A tyrosine in a surface loop is the landmark of this site on the bacterial cyclic di-GMP phosphodiesterase response regulator RpfG. The binder designed against it is a 73-residue miniprotein. All structures here are computed, and each outcome reflects a prediction about the interface, not a measured affinity.

Target sequence: MLAVYSRGPARLSAEEEEFLGALATQGAIAIDNSRLFGELERAKEELEEAYDLTLWGWAKAVELRDQETAGHTQRVTDLTLSLARTLGIPENDLVHVRRGAILHDVGKLGVPDAVLLKPGKLTEEEWAEMKKHPVLAYEWLSRIPFLQRALAIPYAHHEKWDGSGYPRGLKGPEIPLEARIFAVVDVYDALDSDRPYRKAWPRERVLEHVREQAGRHFDPEVAAAFLELLAQGSDPGTVPG

Starting binder: EIRDVEVEDTPDKLTLKIKGYKKDATYKATYKGKVVEFPFVYDVEDDQSDLYAMNTVRFLTKKLGKPVTIEVE

Predicted structure:
Amino acid sequence: MLAVYSRGPARLSAEEEEFLGALATQGAIAIDNSRLFGELERAKEELEEAYDLTLWGWAKAVELRDQETAGHTQRVTDLTLSLARTLGIPENDLVHVRRGAILHDVGKLGVPDAVLLKPGKLTEEEWAEMKKHPVLAYEWLSRIPFLQRALAIPYAHHEKWDGSGYPRGLKGPEIPLEARIFAVVDVYDALDSDRPYRKAWPRERVLEHVREQAGRHFDPEVAAAFLELLAQGSDPGTVPG
Amino acid sequence: EIRDVEVEDTPDKLTLKIKGYKKDATYKATYKGKVVEFPFVYDVEDDQSDLYAMNTVRFLTKKLGKPVTIEVE
Repeated sequence: MLAVYSRGPARLSAEEEEFLGALATQGAIAIDNSRLFGELERAKEELEEAYDLTLWGWAKAVELRDQETAGHTQRVTDLTLSLARTLGIPENDLVHVRRGAILHDVGKLGVPDAVLLKPGKLTEEEWAEMKKHPVLAYEWLSRIPFLQRALAIPYAHHEKWDGSGYPRGLKGPEIPLEARIFAVVDVYDALDSDRPYRKAWPRERVLEHVREQAGRHFDPEVAAAFLELLAQGSDPGTVPG
Repeated sequence: EIRDVEVEDTPDKLTLKIKGYKKDATYKATYKGKVVEFPFVYDVEDDQSDLYAMNTVRFLTKKLGKPVTIEVE
């Protein structure tokens, strides 16, 4: 609401009254627009929070079926974002990287139980079924508008820098940066964590494995940045509170 | 070729101990009258073997009714 006060009994001309009326109307519109934009922004944030909680619910459903190690997806997502920042991915894009990391294995919901849960080695035919999960994830998620920019990790997280990965066999820079980041972090978390069939590796051994795979499984630049990130994190006295 | 494994029962889990890991072998665990045969394949240099090993653990957990870990000696 715009208020205009007169300093006494002075009368305004008809033109002055029309001008002040038009100015008051423009001011009221501007105030209403500012309030509406604020309300819209809050509603958008709440909706995005609800979307992200829903995505974590989907990731949890996959984890329960696949019986993945508890906390793996959360740790890998967090570390992926840290490395993404180091490598210059803009803050505004990190929400899409996070969503992609959360959903990286959602396509496994389309893999038959007989393949997904088979103990022991898969046959070539069964392996072809398993390798569909990035394609299934891409196909399903690409139909959801707010996930359009989150597809790189679900689709490409099994691509390898040397071109020996799947589903497309992308080589080198053809692989989206966020998928190259995720690949390093995913392997790191797997080796740094106890598994029910293998104890966690000593950290130095994990770091040496990352160095050895640079240029093969991993983008050398991403691997180097990751190793530097971890070296800085081992000195908490230099990390801002 | 089927190899018996030692089963160590603790309050939280079963530990299946494989002595002398052999690729492509079938192993056998016995627990409270249940007999379960299972493959076990793990090679850190093989990207697929984590999937195979985890699925074997999940299969055993379901069949034996208790969380399972596998140790190779």

That tyrosine is the target's Y197, flanked by P196 and R198. The site also includes a loop from K118 to L122 and helical residues such as D66, L116, L117, W127 and M130. The binder meets it with a loop (positions 39 to 44), its first helix (including 47 to 62) and a strand (including 68 to 70). Every edit is made in the binder, and each trial is compared with the running best, initially the starting design.

## Trial 1: position 55

What does N55G do in the binder's helix?

Result: The edit is predicted to improve binding and is carried forward. The asparagine hydrogen-bonded to the backbone of target L116 and K118 and lay against L117 and K118, whereas glycine only grazes this stretch. Meanwhile binder L51 gains contact with target L122 and W127, and binder T56 with target P119, although binder R58 lets go of target Q67. Removing the side chain may let the neighbors settle in, outweighing the lost hydrogen bonds.

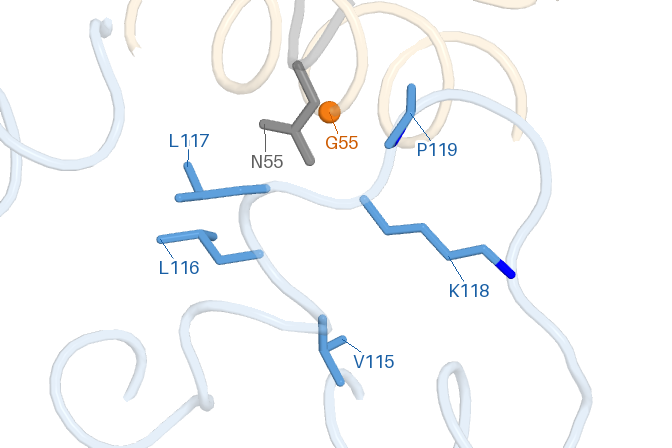
N55G beside target V115 to P119, with the old side chain in gray, the new residue in orange and target residues in blue. Throughout, dashed lines are the polar contacts of just the one model drawn; a bond that most other predictions lack is treated as absent in the text.

## Trial 2: positions 48 and 56

How do the helix edits Q48M and T56F fare together?

Result: Computed binding goes down sharply. Methionine rests against target W127, as glutamine did. At 56, threonine touched target P119 and hydrogen-bonded to the backbone of G120; phenylalanine keeps only a contact with G120, and the binder shifts. A large ring with no hydroxyl may suit this loop poorly, though the edits are not tested separately.

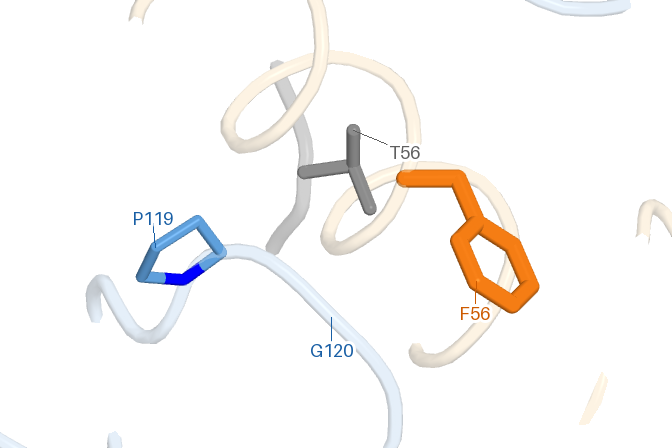
T56F with target P119 and G120.

## Trial 3: positions 51 and 55

What follows from L51N combined with G55N, which restores the original asparagine?

Result: Predicted binding is essentially unchanged, and the running best stays. Binder N55 recovers its hydrogen bonds to the target backbone at L116 and K118. Binder N51 only brushes target L116 and M130, where leucine sat against L122, W127 and M130. Gains and losses may cancel, but the contacts do not explain why the pair costs nothing when asparagine at 55 trailed glycine in trial 1.

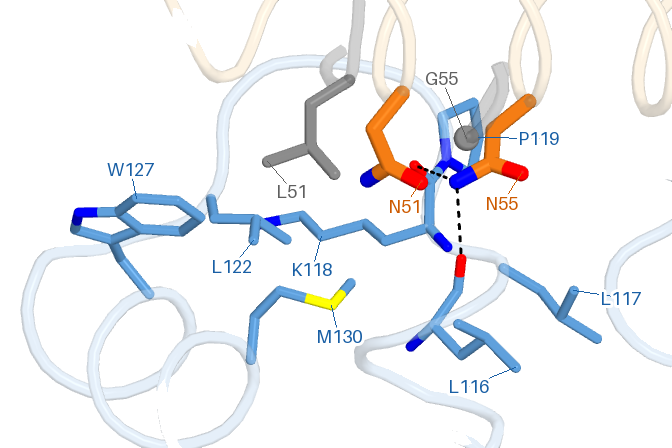
G55N and L51N with target L116 to P119, L122, W127 and M130.

## Trial 4: positions 50 and 62

What is the effect of D50P with K62I, both in the helix?

Result: The pair is predicted to weaken binding greatly. Binder D50 lay against target Y197 and hydrogen-bonded to it, while binder K62 touched target L117. The variant adopts a different pose, with proline by target E18 and isoleucine making no consistent contact. Proline cannot replace the aspartate's hydrogen bond and tends to disrupt helices, making it a plausible, unproven cause.

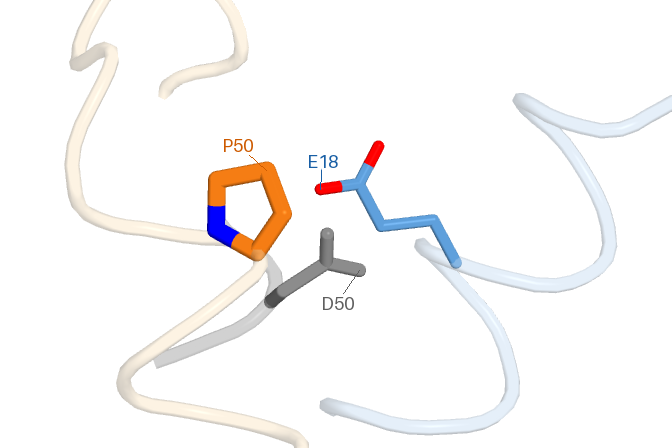
D50P with target E18, the old binder overlaid on the new pose.

## Trial 5: position 55

How does the interface respond to G55F?

Result: This edit is computed to be strongly unfavorable. Where glycine barely reached the target, phenylalanine presses against V115, L116, L122 and M130. However, binder L51 loses target L122, and binder R58 loses its packing with target L116. The ring probably takes space its neighbors use better, so added hydrophobic contact need not be a gain.

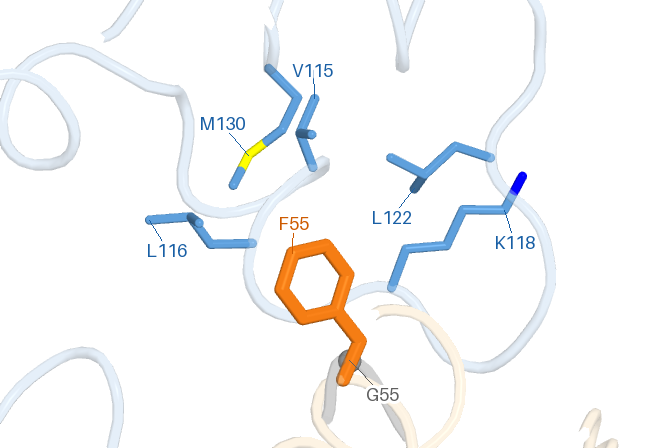
G55F with target V115, L116, K118, L122 and M130.

## Trial 6: positions 51 and 52

What happens with L51F and Y52W, side by side in the helix?

Result: Computed binding goes up, and both edits join the running best. Binder F51 keeps leucine's contacts with target W127 and M130, though not L122. Binder W52 lies along target G120, K121 and L122, as tyrosine did. Larger aromatic surfaces may cover these patches more fully, but neither edit can take sole credit. A salt bridge also appears between binder E71 and target K199.

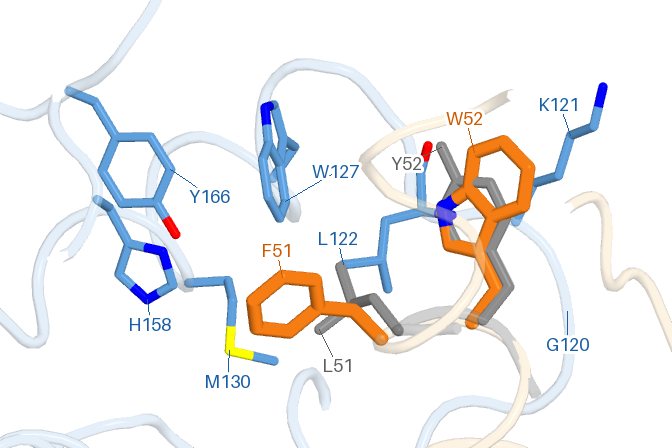
L51F and Y52W with target G120 to L122, W127, M130, H158 and Y166.

## Trial 7: positions 40 and 55

What comes of pairing F40A in the loop with G55K in the helix?

Result: Together they are predicted to impair binding severely. Alanine gives up the phenylalanine's contact with target Y197, and nearby binder Y42 loses its hydrogen bond to target R198. Lysine extends beyond glycine's reach to touch target L117 and form a salt bridge and backbone hydrogen bond with D66. These attractive contacts do not rescue the pair; the lost ring, crowding at 55, or both may be responsible.

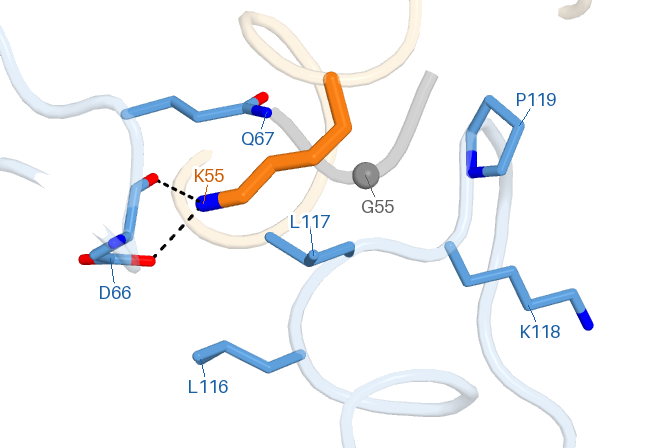
G55K with target D66, Q67 and L116 to P119.

## Trial 8: positions 44 and 47

How does the design fare with V44G in the loop and D47E early in the helix?

Result: The pair is predicted to strengthen binding, and both edits are kept. Glycine drops the valine's contact with target W201. At 47, aspartate formed a salt bridge with target K160; glutamate instead hydrogen-bonds to H158 and Y166 and rests against W127 and Y166. Binder F51 also gains target L116 and L122. One extra methylene seems to bring the carboxylate within reach of new partners, although glycine may contribute too.

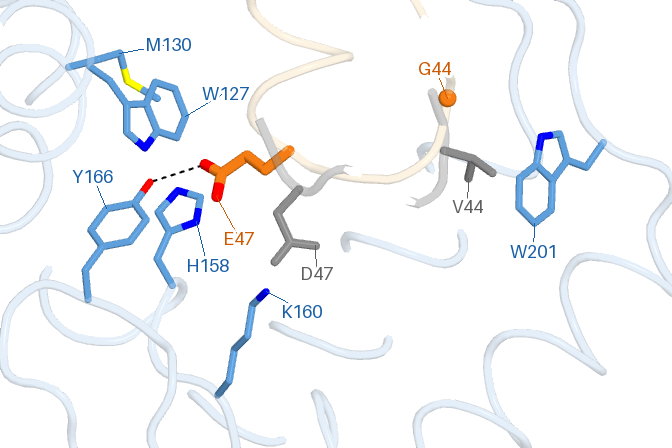
D47E and V44G with target W127, M130, H158, K160, Y166 and W201.

## Trial 9: positions 58 and 68

What do R58V in the helix and V68I in the strand do?

Result: Predicted binding falls a long way. Binder R58 hydrogen-bonded to the backbone of target D66 and L116, which valine's side chain cannot do; it merely touches Q67 and L117. Position 68 skims target P196 either way. Binder E47 also loses its hydrogen bonds to target H158 and Y166. Losing the long hydrogen-bond donor at 58 is the likelier cause.

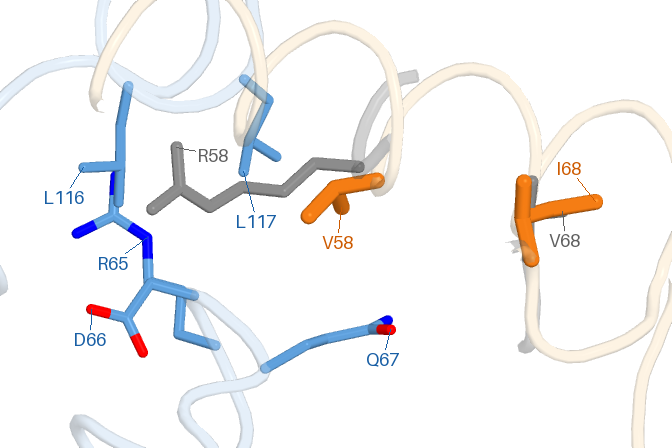
R58V and V68I with target R65, D66, Q67, L116 and L117.

## Trial 10: positions 47 and 57

What is the outcome of the helix edits E47R and V57S?

Result: The combination is computed to be highly unfavorable. Arginine abandons the glutamate's partners, target W127, H158 and Y166, and only grazes L191. Serine still touches target P196, as valine did, but binder F51 loses target L116, L122 and M130. A longer, positive side chain probably cannot occupy the carboxylate's place, though serine may share the blame.

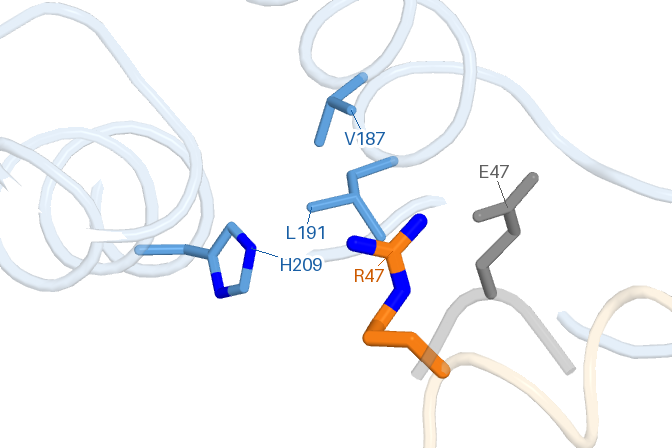
E47R with target V187, L191 and H209, the old binder overlaid on the new pose.

## Trial 11: position 52

What does W52F do on its own?

Result: The edit is predicted to weaken binding. Phenylalanine meets the same target residues as tryptophan, G120, K121 and L122, so the partners alone do not explain the drop. The broader indole ring presumably covers this loop better.

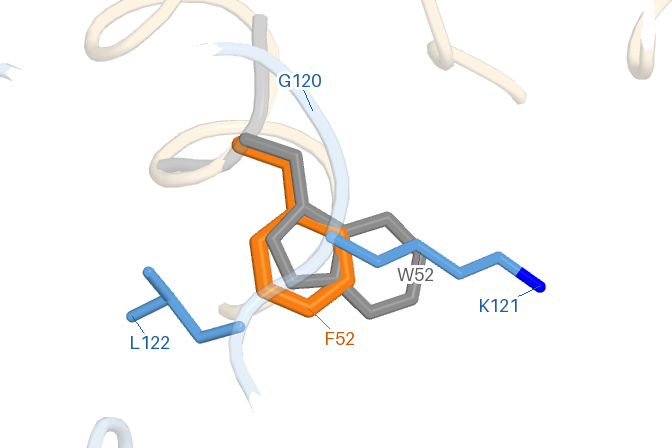
W52F with target G120, K121 and L122.

## Trial 12: positions 48 and 68

How do Q48Y in the helix and V68W in the strand perform?

Result: Computed binding goes down steeply. Neither ring finds a new partner: 48 still lies against target W127, and 68 still skims target P196. Binder E47, however, loses target W127, H158 and Y166. Tyrosine may crowd the neighboring glutamate, but E47 also lost these partners in trial 9, which edited 68 and left 48 alone.

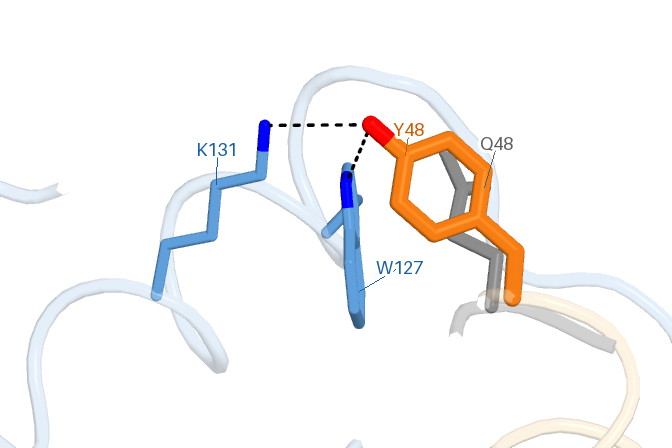
Q48Y with target W127 and K131.

## Trial 13: positions 59 and 69

What happens when F59P in the helix accompanies T69S in the strand?

Result: The edits are predicted to impair binding greatly, and the binder can no longer be placed reliably. Previously binder F59 rested on target P119 and binder T69 on target P196. Proline removes the ring and may distort the helix, but without a trustworthy structure this remains conjecture.

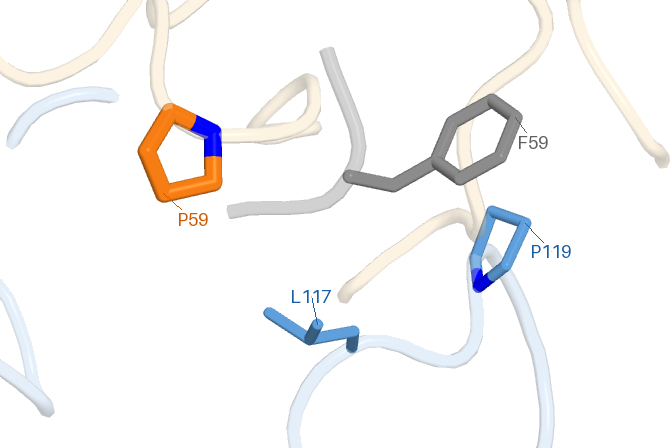
F59P with target L117 and P119, the variant overlaid on the earlier design's pose.

## Trial 14: positions 40 and 69

What follows from F40L in the loop with T69Y in the strand?

Result: This pair is computed to be unfavorable. Leucine does not maintain the phenylalanine's contact with target Y197, while tyrosine touches target P196 as threonine did. Binder E47 exchanges target W127, H158 and Y166 for a salt bridge with K160. Together with trial 7, this suggests that Y197 prefers an aromatic partner at 40, though neither trial isolates that position.

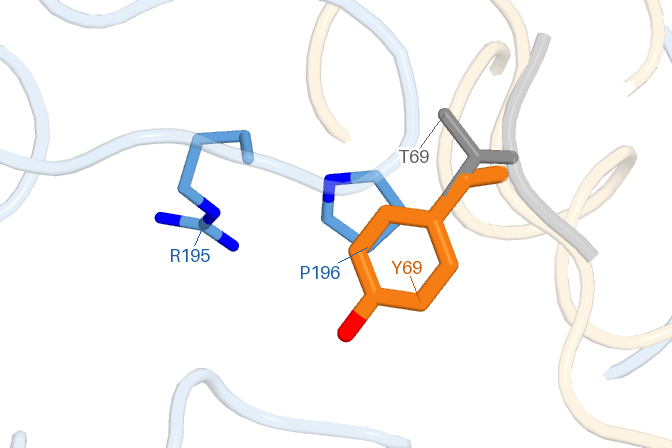
T69Y with target R195 and P196.

## Trial 15: positions 47 and 59

What is the effect of E47A with F59I in the helix?

Result: Predicted binding drops drastically, leaving no dependable placement for the binder. Alanine cannot make the glutamate's hydrogen bonds to target H158 and Y166, and isoleucine replaces the ring that lay on target P119. Either loss could matter, and their shares are unknown.

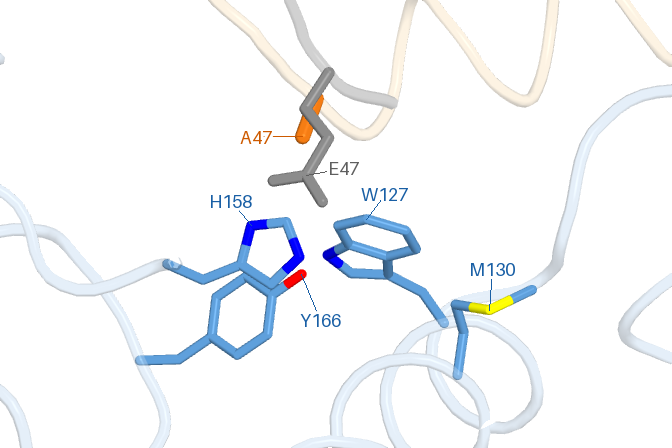
E47A with target W127, M130, H158 and Y166.

## The overall best

The design from trial 8, carrying V44G, D47E, L51F, Y52W and N55G, is the overall best. It has a confidently modelled interface and is predicted to bind far better than the start.

Final binder: EIRDVEVEDTPDKLTLKIKGYKKDATYKATYKGKVVEFPFVYDGEDEQSDFWAMGTVRFLTKKLGKPVTIEVE

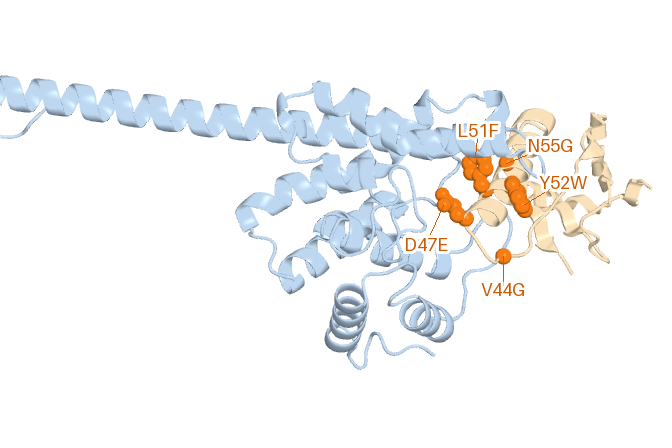
The whole final complex, with the target in pale blue, the binder in pale orange and side chains that differ from the start as orange spheres.

## What this target wants

Along the binder's helix, the predictions favor glutamate at 47 to reach target H158 and Y166, phenylalanine at 51 against target L116, L122, W127 and M130, and tryptophan at 52 along target G120 to L122. Glycine is favored at 55, apparently leaving these neighbors room. The clearest evidence comes from single edits: glycine over asparagine or phenylalanine at 55, and tryptophan over phenylalanine at 52.

Paired edits suggest, less firmly, keeping binder F40 and D50 against target Y197, T56 and F59 against the target's P119 loop, and R58 to donate hydrogen bonds to the target backbone. Binder Y42, M54 and I70 also hold the region around target P196 and Y197, but are untested.

The predictions disfavor bulk at 55 and variants with helix prolines, larger residues at 48 or 68, or arginine or alanine at 47. They tend to reward a new contact only when the surrounding interface stays in place.